# A nanobody against bacterial topoisomerase II, mutation by mutation

The target, bacterial topoisomerase II (possibly a single domain): MMETVRFRLNLSAEKMLAYYQGAAQQVVARASDGRRVQFPAQWLRRFVTAEGVTGLFEMRFGADRKLIDLQRIAD

The starting nanobody, numbered sequentially rather than by an antibody scheme: QLQLVESGGGLVQAGGSLRLSCTASGSPNVMGWFRQGPGKEREFVAVILWDTGVAYYVDSVKGRFTISRDNAKNTLYLQMNSLKSEDTAVYYCAASLDWDFSNPYWGKGTRVTVSS

Computed backbone of the complex, before any changes:
Amino acid sequence: MMETVRFRLNLSAEKMLAYYQGAAQQVVARASDGRRVQFPAQWLRRFVTAEGVTGLFEMRFGADRKLIDLQRIAD
Amino acid sequence: QLQLVESGGGLVQAGGSLRLSCTASGSPNVMGWFRQGPGKEREFVAVILWDTGVAYYVDSVKGRFTISRDNAKNTLYLQMNSLKSEDTAVYYCAASLDWDFSNPYWGKGTRVTVSS
């Protein structure tokens, strides 16, 4: 069974330093439908800019909670 | 098996500049610089994402240090300007095949001494 969730991120450059230093490893966000979304910060690496990670994201994952796809779908 | 070869350390007067270099034998996901001052633990200085060039810095060096890379030469740089005595440390090149520095490869370190 495949699931899709959308959530907004606004992670500052300062907050991203915690992930690179190994002080934090998980990202927690609230989905538009109210669900709590938690995933490894490593999954954001291709979306990182000098200002951190911002935007509206769409995540698809399988029945075993494995990531199928993560996309930045809007600002 | 990732090898890191550093150069560029030395003695410099306060207010001066140095440029550190580090050549990697492979293609890491991230590289960066750490430093260890006298009587202190090793601390983070800067990181660069290898494929995009996005960089982050510890607050104490922002505006004074610039991390950069040359993908063609597999070489990491640290330009250090406006050096202060508190910048005195052994500087270590670090590289990771992961996204973060939880399991890094290290260079041997290069000593930077800032005299007043």

All the structures and outcomes here came from a prediction model rather than from measurement, and real binding may differ.

## 1. V54P

We began with V54P, in the nanobody's CDR2 loop, and got a poorer predicted binder than the start. Neither version could be placed reliably on the target, so there were no contacts to explain why. The start remained the current lead.

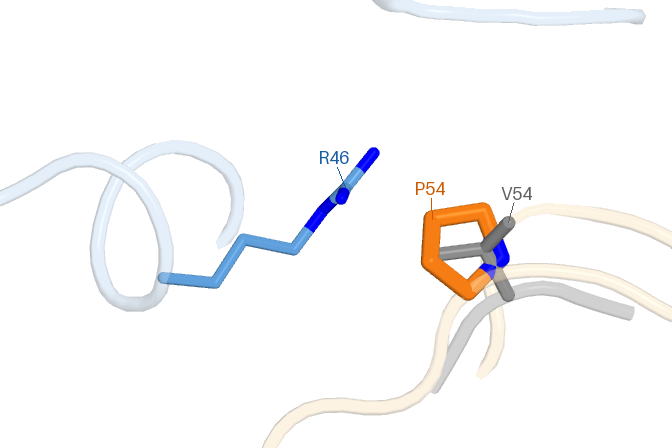
V54P near target Arg46, with the old binder laid onto the new pose, the old side chain gray, the new one orange and the target residue blue. Only one of the repeated predictions is pictured each time, with dashes for its possible hydrogen bonds; the text counts only contacts that most of the models share.

## 2. D100N

Next came D100N, in CDR3, which made a far better predicted binder. Where the start had no dependable placement, Asn100 now hydrogen-bonded to the backbone of target Tyr19 and rested against Tyr20. Think about the chemistry: an amide can donate a hydrogen bond, whereas a charged carboxylate cannot, and that may have made the difference. This became the current lead.

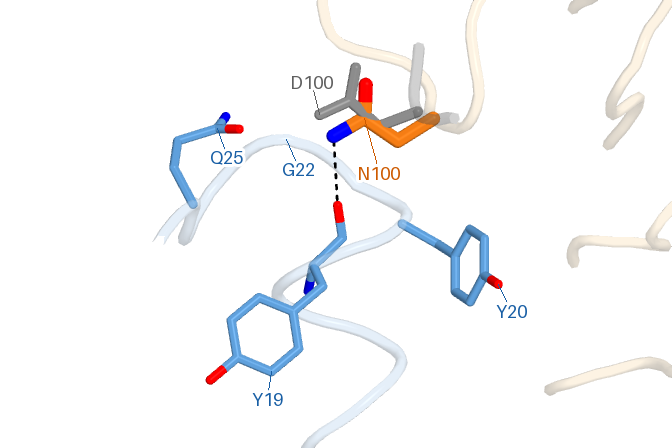
D100N with target Tyr19, Tyr20, Gly22 and Gln25.

## 3. W99S

One residue over, W99S gave a far poorer predicted binder. Trp99 had lain against the target's Tyr19, Tyr20, Ala41 and Gln42, and with serine the model no longer settled on a binding mode. Perhaps serine was too short to offer anything in return. We kept tryptophan.

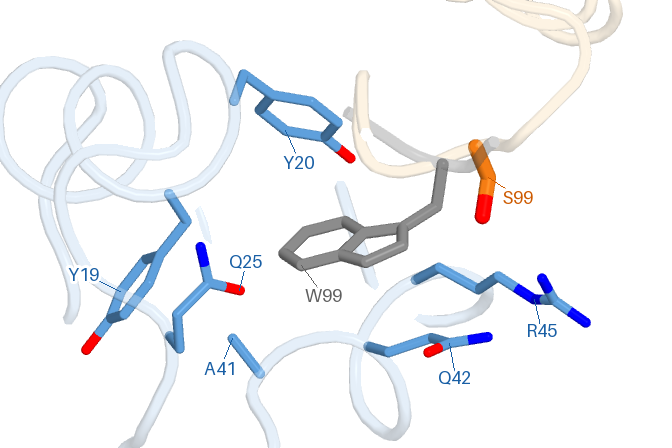
W99S laid onto the earlier pose, with target Tyr19, Tyr20, Ala41 and Gln42.

## 4. W99L and N100Y

This step paired W99L with N100Y, and the result was a much poorer predicted binder. The pair removed both the ring of Trp99 and the amide that had bonded to target Tyr19, leaving the docking uncertain. Either mutation could have been responsible, and neither went forward.

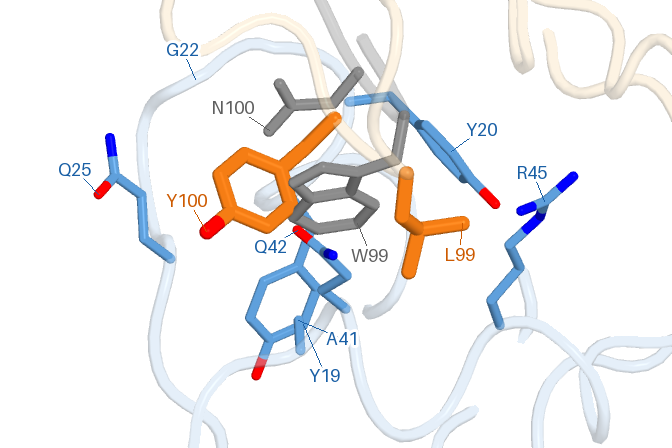
W99L and N100Y with target Tyr19, Tyr20, Gln25 and Gln42.

## 5. Y56F and W99N

With Y56F, just past CDR2, and W99N, we had a far better predicted binder. Phe56 kept tyrosine's contacts with a largely hydrophobic target patch of Ala13, Met16, Leu17, Tyr20, Val48 and Ala50, but gave up a hydrogen bond to the Thr49 backbone. Asn99 traded tryptophan's broad packing for contact with target Gln42, including a hydrogen bond.

Elsewhere, binder Val47 met target Tyr20, while target Arg45 gained packing from binder Leu49 and a hydrogen bond from the backbone of binder Asn29. We could not divide the credit between the mutations, and both joined Asn100 in the current lead.

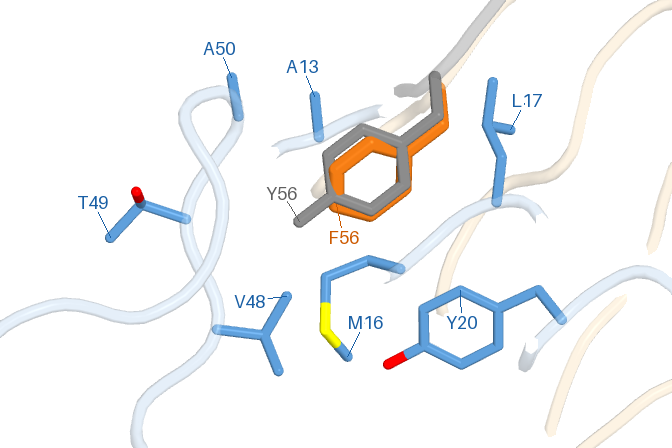
Y56F with target Ala13, Met16, Leu17, Tyr20, Val48, Thr49 and Ala50.

## 6. S102P

Further along CDR3, S102P produced a much poorer predicted binder. Serine and proline alike only grazed target Gly22 and Gln25, so look elsewhere: binder Val30 and Phe101 both lost their packing against target Tyr20, although Asn99 gained a hydrogen bond to target Arg45. Proline's restricted backbone may have reshaped the loop. Ser102 stayed.

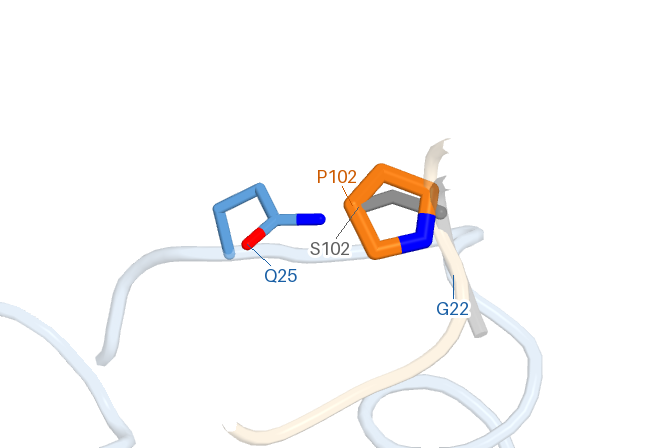
S102P with target Gly22 and Gln25.

## 7. N29D

In CDR1, N29D made a poorer predicted binder. You might have expected a salt bridge with target Arg45, but aspartate, like asparagine, bonded to it only through the binder's backbone. Asn99 gained a hydrogen bond to that arginine, while Phe101 stopped packing against target Tyr20. The added charge apparently bought little, and we retained Asn29.

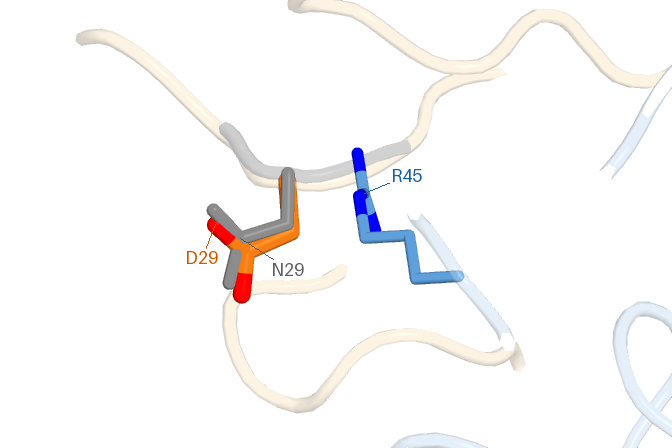
N29D with target Arg45.

## 8. D51Q and A55Y

Two CDR2 mutations, D51Q and A55Y, together yielded a far poorer predicted binder. Asp51 had formed a salt bridge with target Arg45, and Ala55 had just brushed target Ala50; the variant had no trustworthy placement. The lost charge, the added bulk or both could have been the cause. The current lead stood.

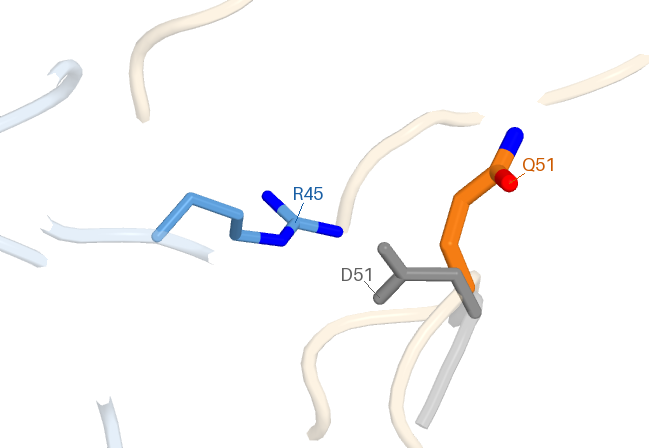
D51Q laid onto the earlier pose, with target Arg45.

## 9. F56Y and N100G

Combining F56Y with N100G gave us a much poorer predicted binder, whose position on the target was unresolved. In the current lead, Asn100 lay against target Tyr19 and Tyr20 and hydrogen-bonded to Gln25 and the Tyr19 backbone. Since Tyr56 had been accommodated earlier, glycine was the likelier culprit, though this step alone could not show that. Both were dropped.

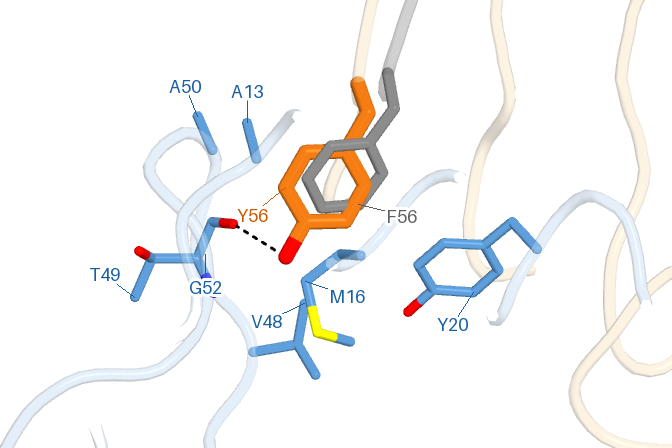
F56Y with target Ala13, Met16, Tyr20, Val48, Thr49 and Ala50.

## 10. V54L

Back in CDR2, the V54L variant was a far poorer predicted binder. Val54 had rested against Thr49, in a target loop, and with leucine no clear binding mode emerged. Recall that proline had also fared worse here. Valine's compact, beta-branched shape may have suited the binder's local structure, and it stayed.

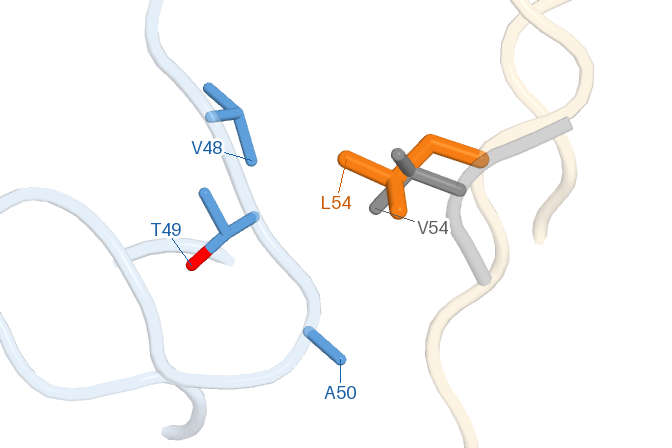
V54L with target Val48, Thr49 and Ala50.

## 11. F56W

Then came F56W, and with it a much poorer predicted binder. Phe56 had spanned the target from the helix bearing Met16 and Leu17 to the loop bearing Val48 and Ala50, whereas the tryptophan variant could not be docked with confidence. The double ring was plausibly too large for that space. We kept phenylalanine.

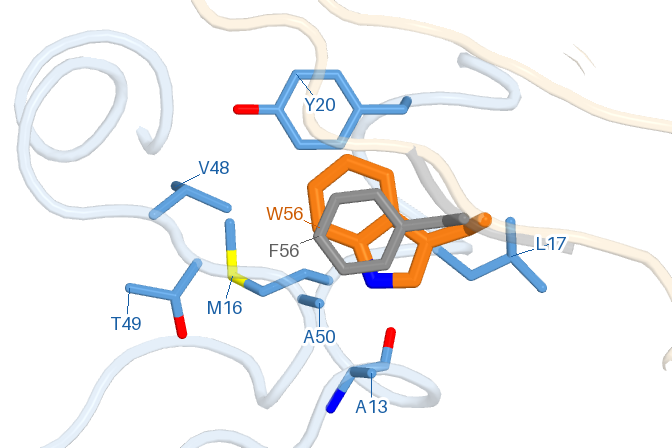
F56W with target Met16, Leu17, Tyr20, Val48 and Ala50.

## 12. N99F

In CDR3, N99F left us with a poorer predicted binder. Phenylalanine touched target Gln42 and Arg45 but could not make asparagine's hydrogen bond to Gln42. Binder Asn29 lost its backbone bond to that arginine, Leu49 lost its packing there, and Phe101 came away from target Gln21. The ring seemed to disturb more than it contributed, so the current lead was unchanged.

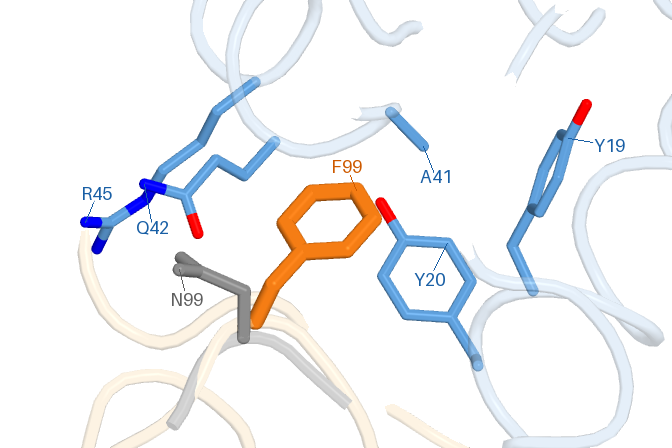
N99F with target Tyr19, Tyr20, Ala41, Gln42 and Arg45.

## 13. N99F and N100G

Taken together, N99F and N100G made a far poorer predicted binder. Phe99 now reached beyond target Gln42 to Met16, Tyr19, Tyr20, Ala41, Arg45 and Val48. Gly100, however, only skimmed the two tyrosines, without asparagine's hydrogen bonds. Binder Val30 left target Tyr20, and at target Arg45, binder Leu49 lost contact while Asn29 swapped its hydrogen bond for packing. Notice that one well-surrounded ring did not rescue the design. Neither mutation was kept.

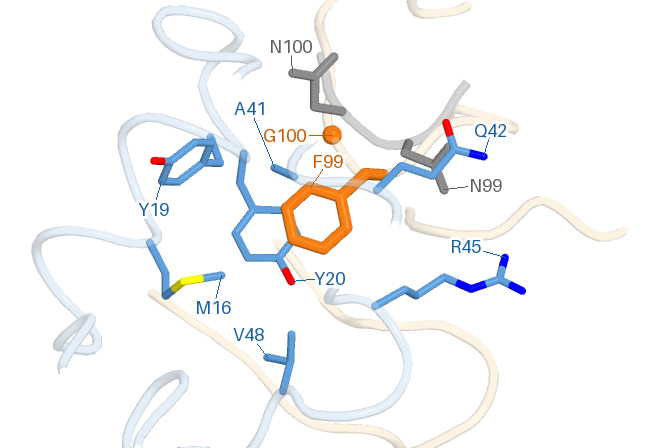
N99F and N100G with target Met16, Tyr19, Tyr20, Gln42, Arg45 and Val48.

## 14. N100G

On its own, N100G gave a far poorer predicted binder. The hydrogen bonds to target Tyr19 and Gln25 disappeared, and glycine hardly reached Tyr19 or Tyr20. Binder Val30 and Leu49 again lost their respective packing against target Tyr20 and Arg45, and Asn99 lost its bond to target Gln42. This suggested that Asn100 helped to seat the wider interface, and we retained it.

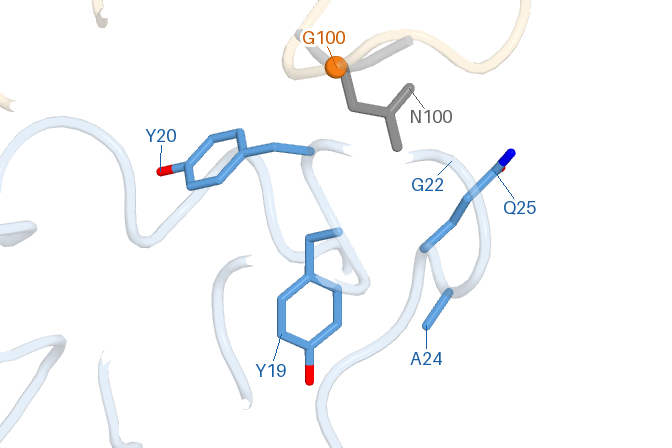
N100G with target Tyr19, Tyr20, Gly22, Ala24 and Gln25.

## 15. N99D

With N99D, the nanobody became a better predicted binder. Asn99 had engaged only target Gln42. Aspartate gave up the hydrogen bond there but kept the packing, and added contact and a hydrogen bond with target Tyr19, plus a salt bridge with Arg45. Unlike the charge at binder position 29, this one found a partner, which probably explained the gain. The variant became the current lead.

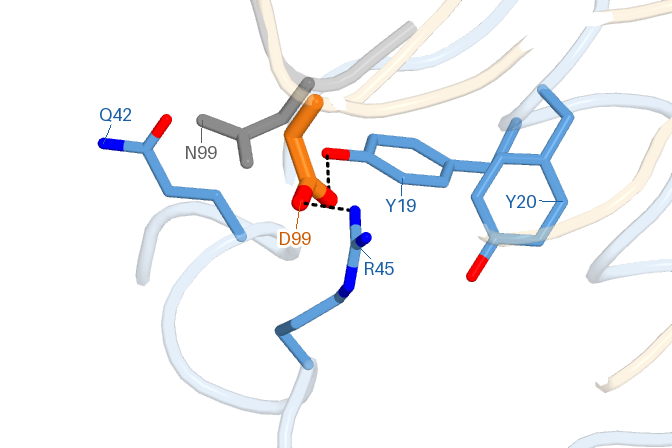
N99D with target Tyr19, Tyr20, Gln42 and Arg45.

## 16. V47Y

Just before CDR2, V47Y resulted in a much poorer predicted binder. Tyrosine kept valine's contact with target Tyr20 and added Leu17, but binder Phe56 lost both of those partners, and binder Val30 lost Tyr20. The larger side chain appeared to crowd out its neighbours. Val47 stayed.

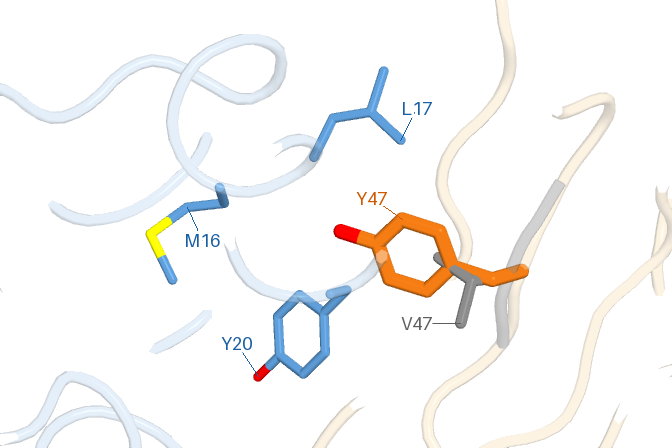
V47Y with target Met16, Leu17 and Tyr20.

## What this target wanted from a binder

The best design overall came from step 15. It carried Y56F, W99D and D100N relative to the start, and was a far better predicted binder with a confidently modelled interface.

Its sequence: QLQLVESGGGLVQAGGSLRLSCTASGSPNVMGWFRQGPGKEREFVAVILWDTGVAFYVDSVKGRFTISRDNAKNTLYLQMNSLKSEDTAVYYCAASLDDNFSNPYWGKGTRVTVSS

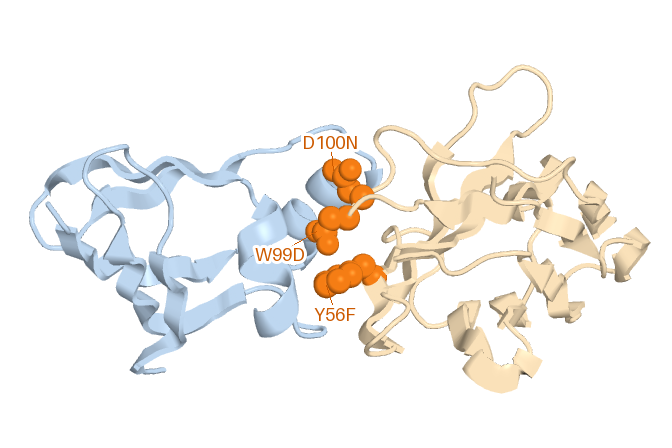
The whole final complex, with the target pale blue, the binder pale orange and the side chains that differ from the start as orange spheres.

So what should you take away? First, the predictions favored hydrophobic packing around target Tyr20, supplied by binder Val30, Val47, Leu49, Phe56 and Phe101, the last also making a backbone-to-backbone hydrogen bond with it. A single aromatic ring suited position 56. Binder Phe44 covered target Leu17 and Gln21, and a compact Val54 met target Thr49.

Second, they favored short, well-placed polar side chains: a neutral amide at binder position 100 for the target's Tyr19 backbone and Gln25, and aspartates at 51 and 99 for target Arg45, which also bonded to the backbone of binder Asn29.

Finally, they disfavored extra bulk at binder positions 47, 54 and 56, proline at 54 or 102, aspartate at 29, serine or phenylalanine at 99, and glycine or aspartate at 100. In these models, extra contacts at one position did not pay when the surrounding residues lost theirs.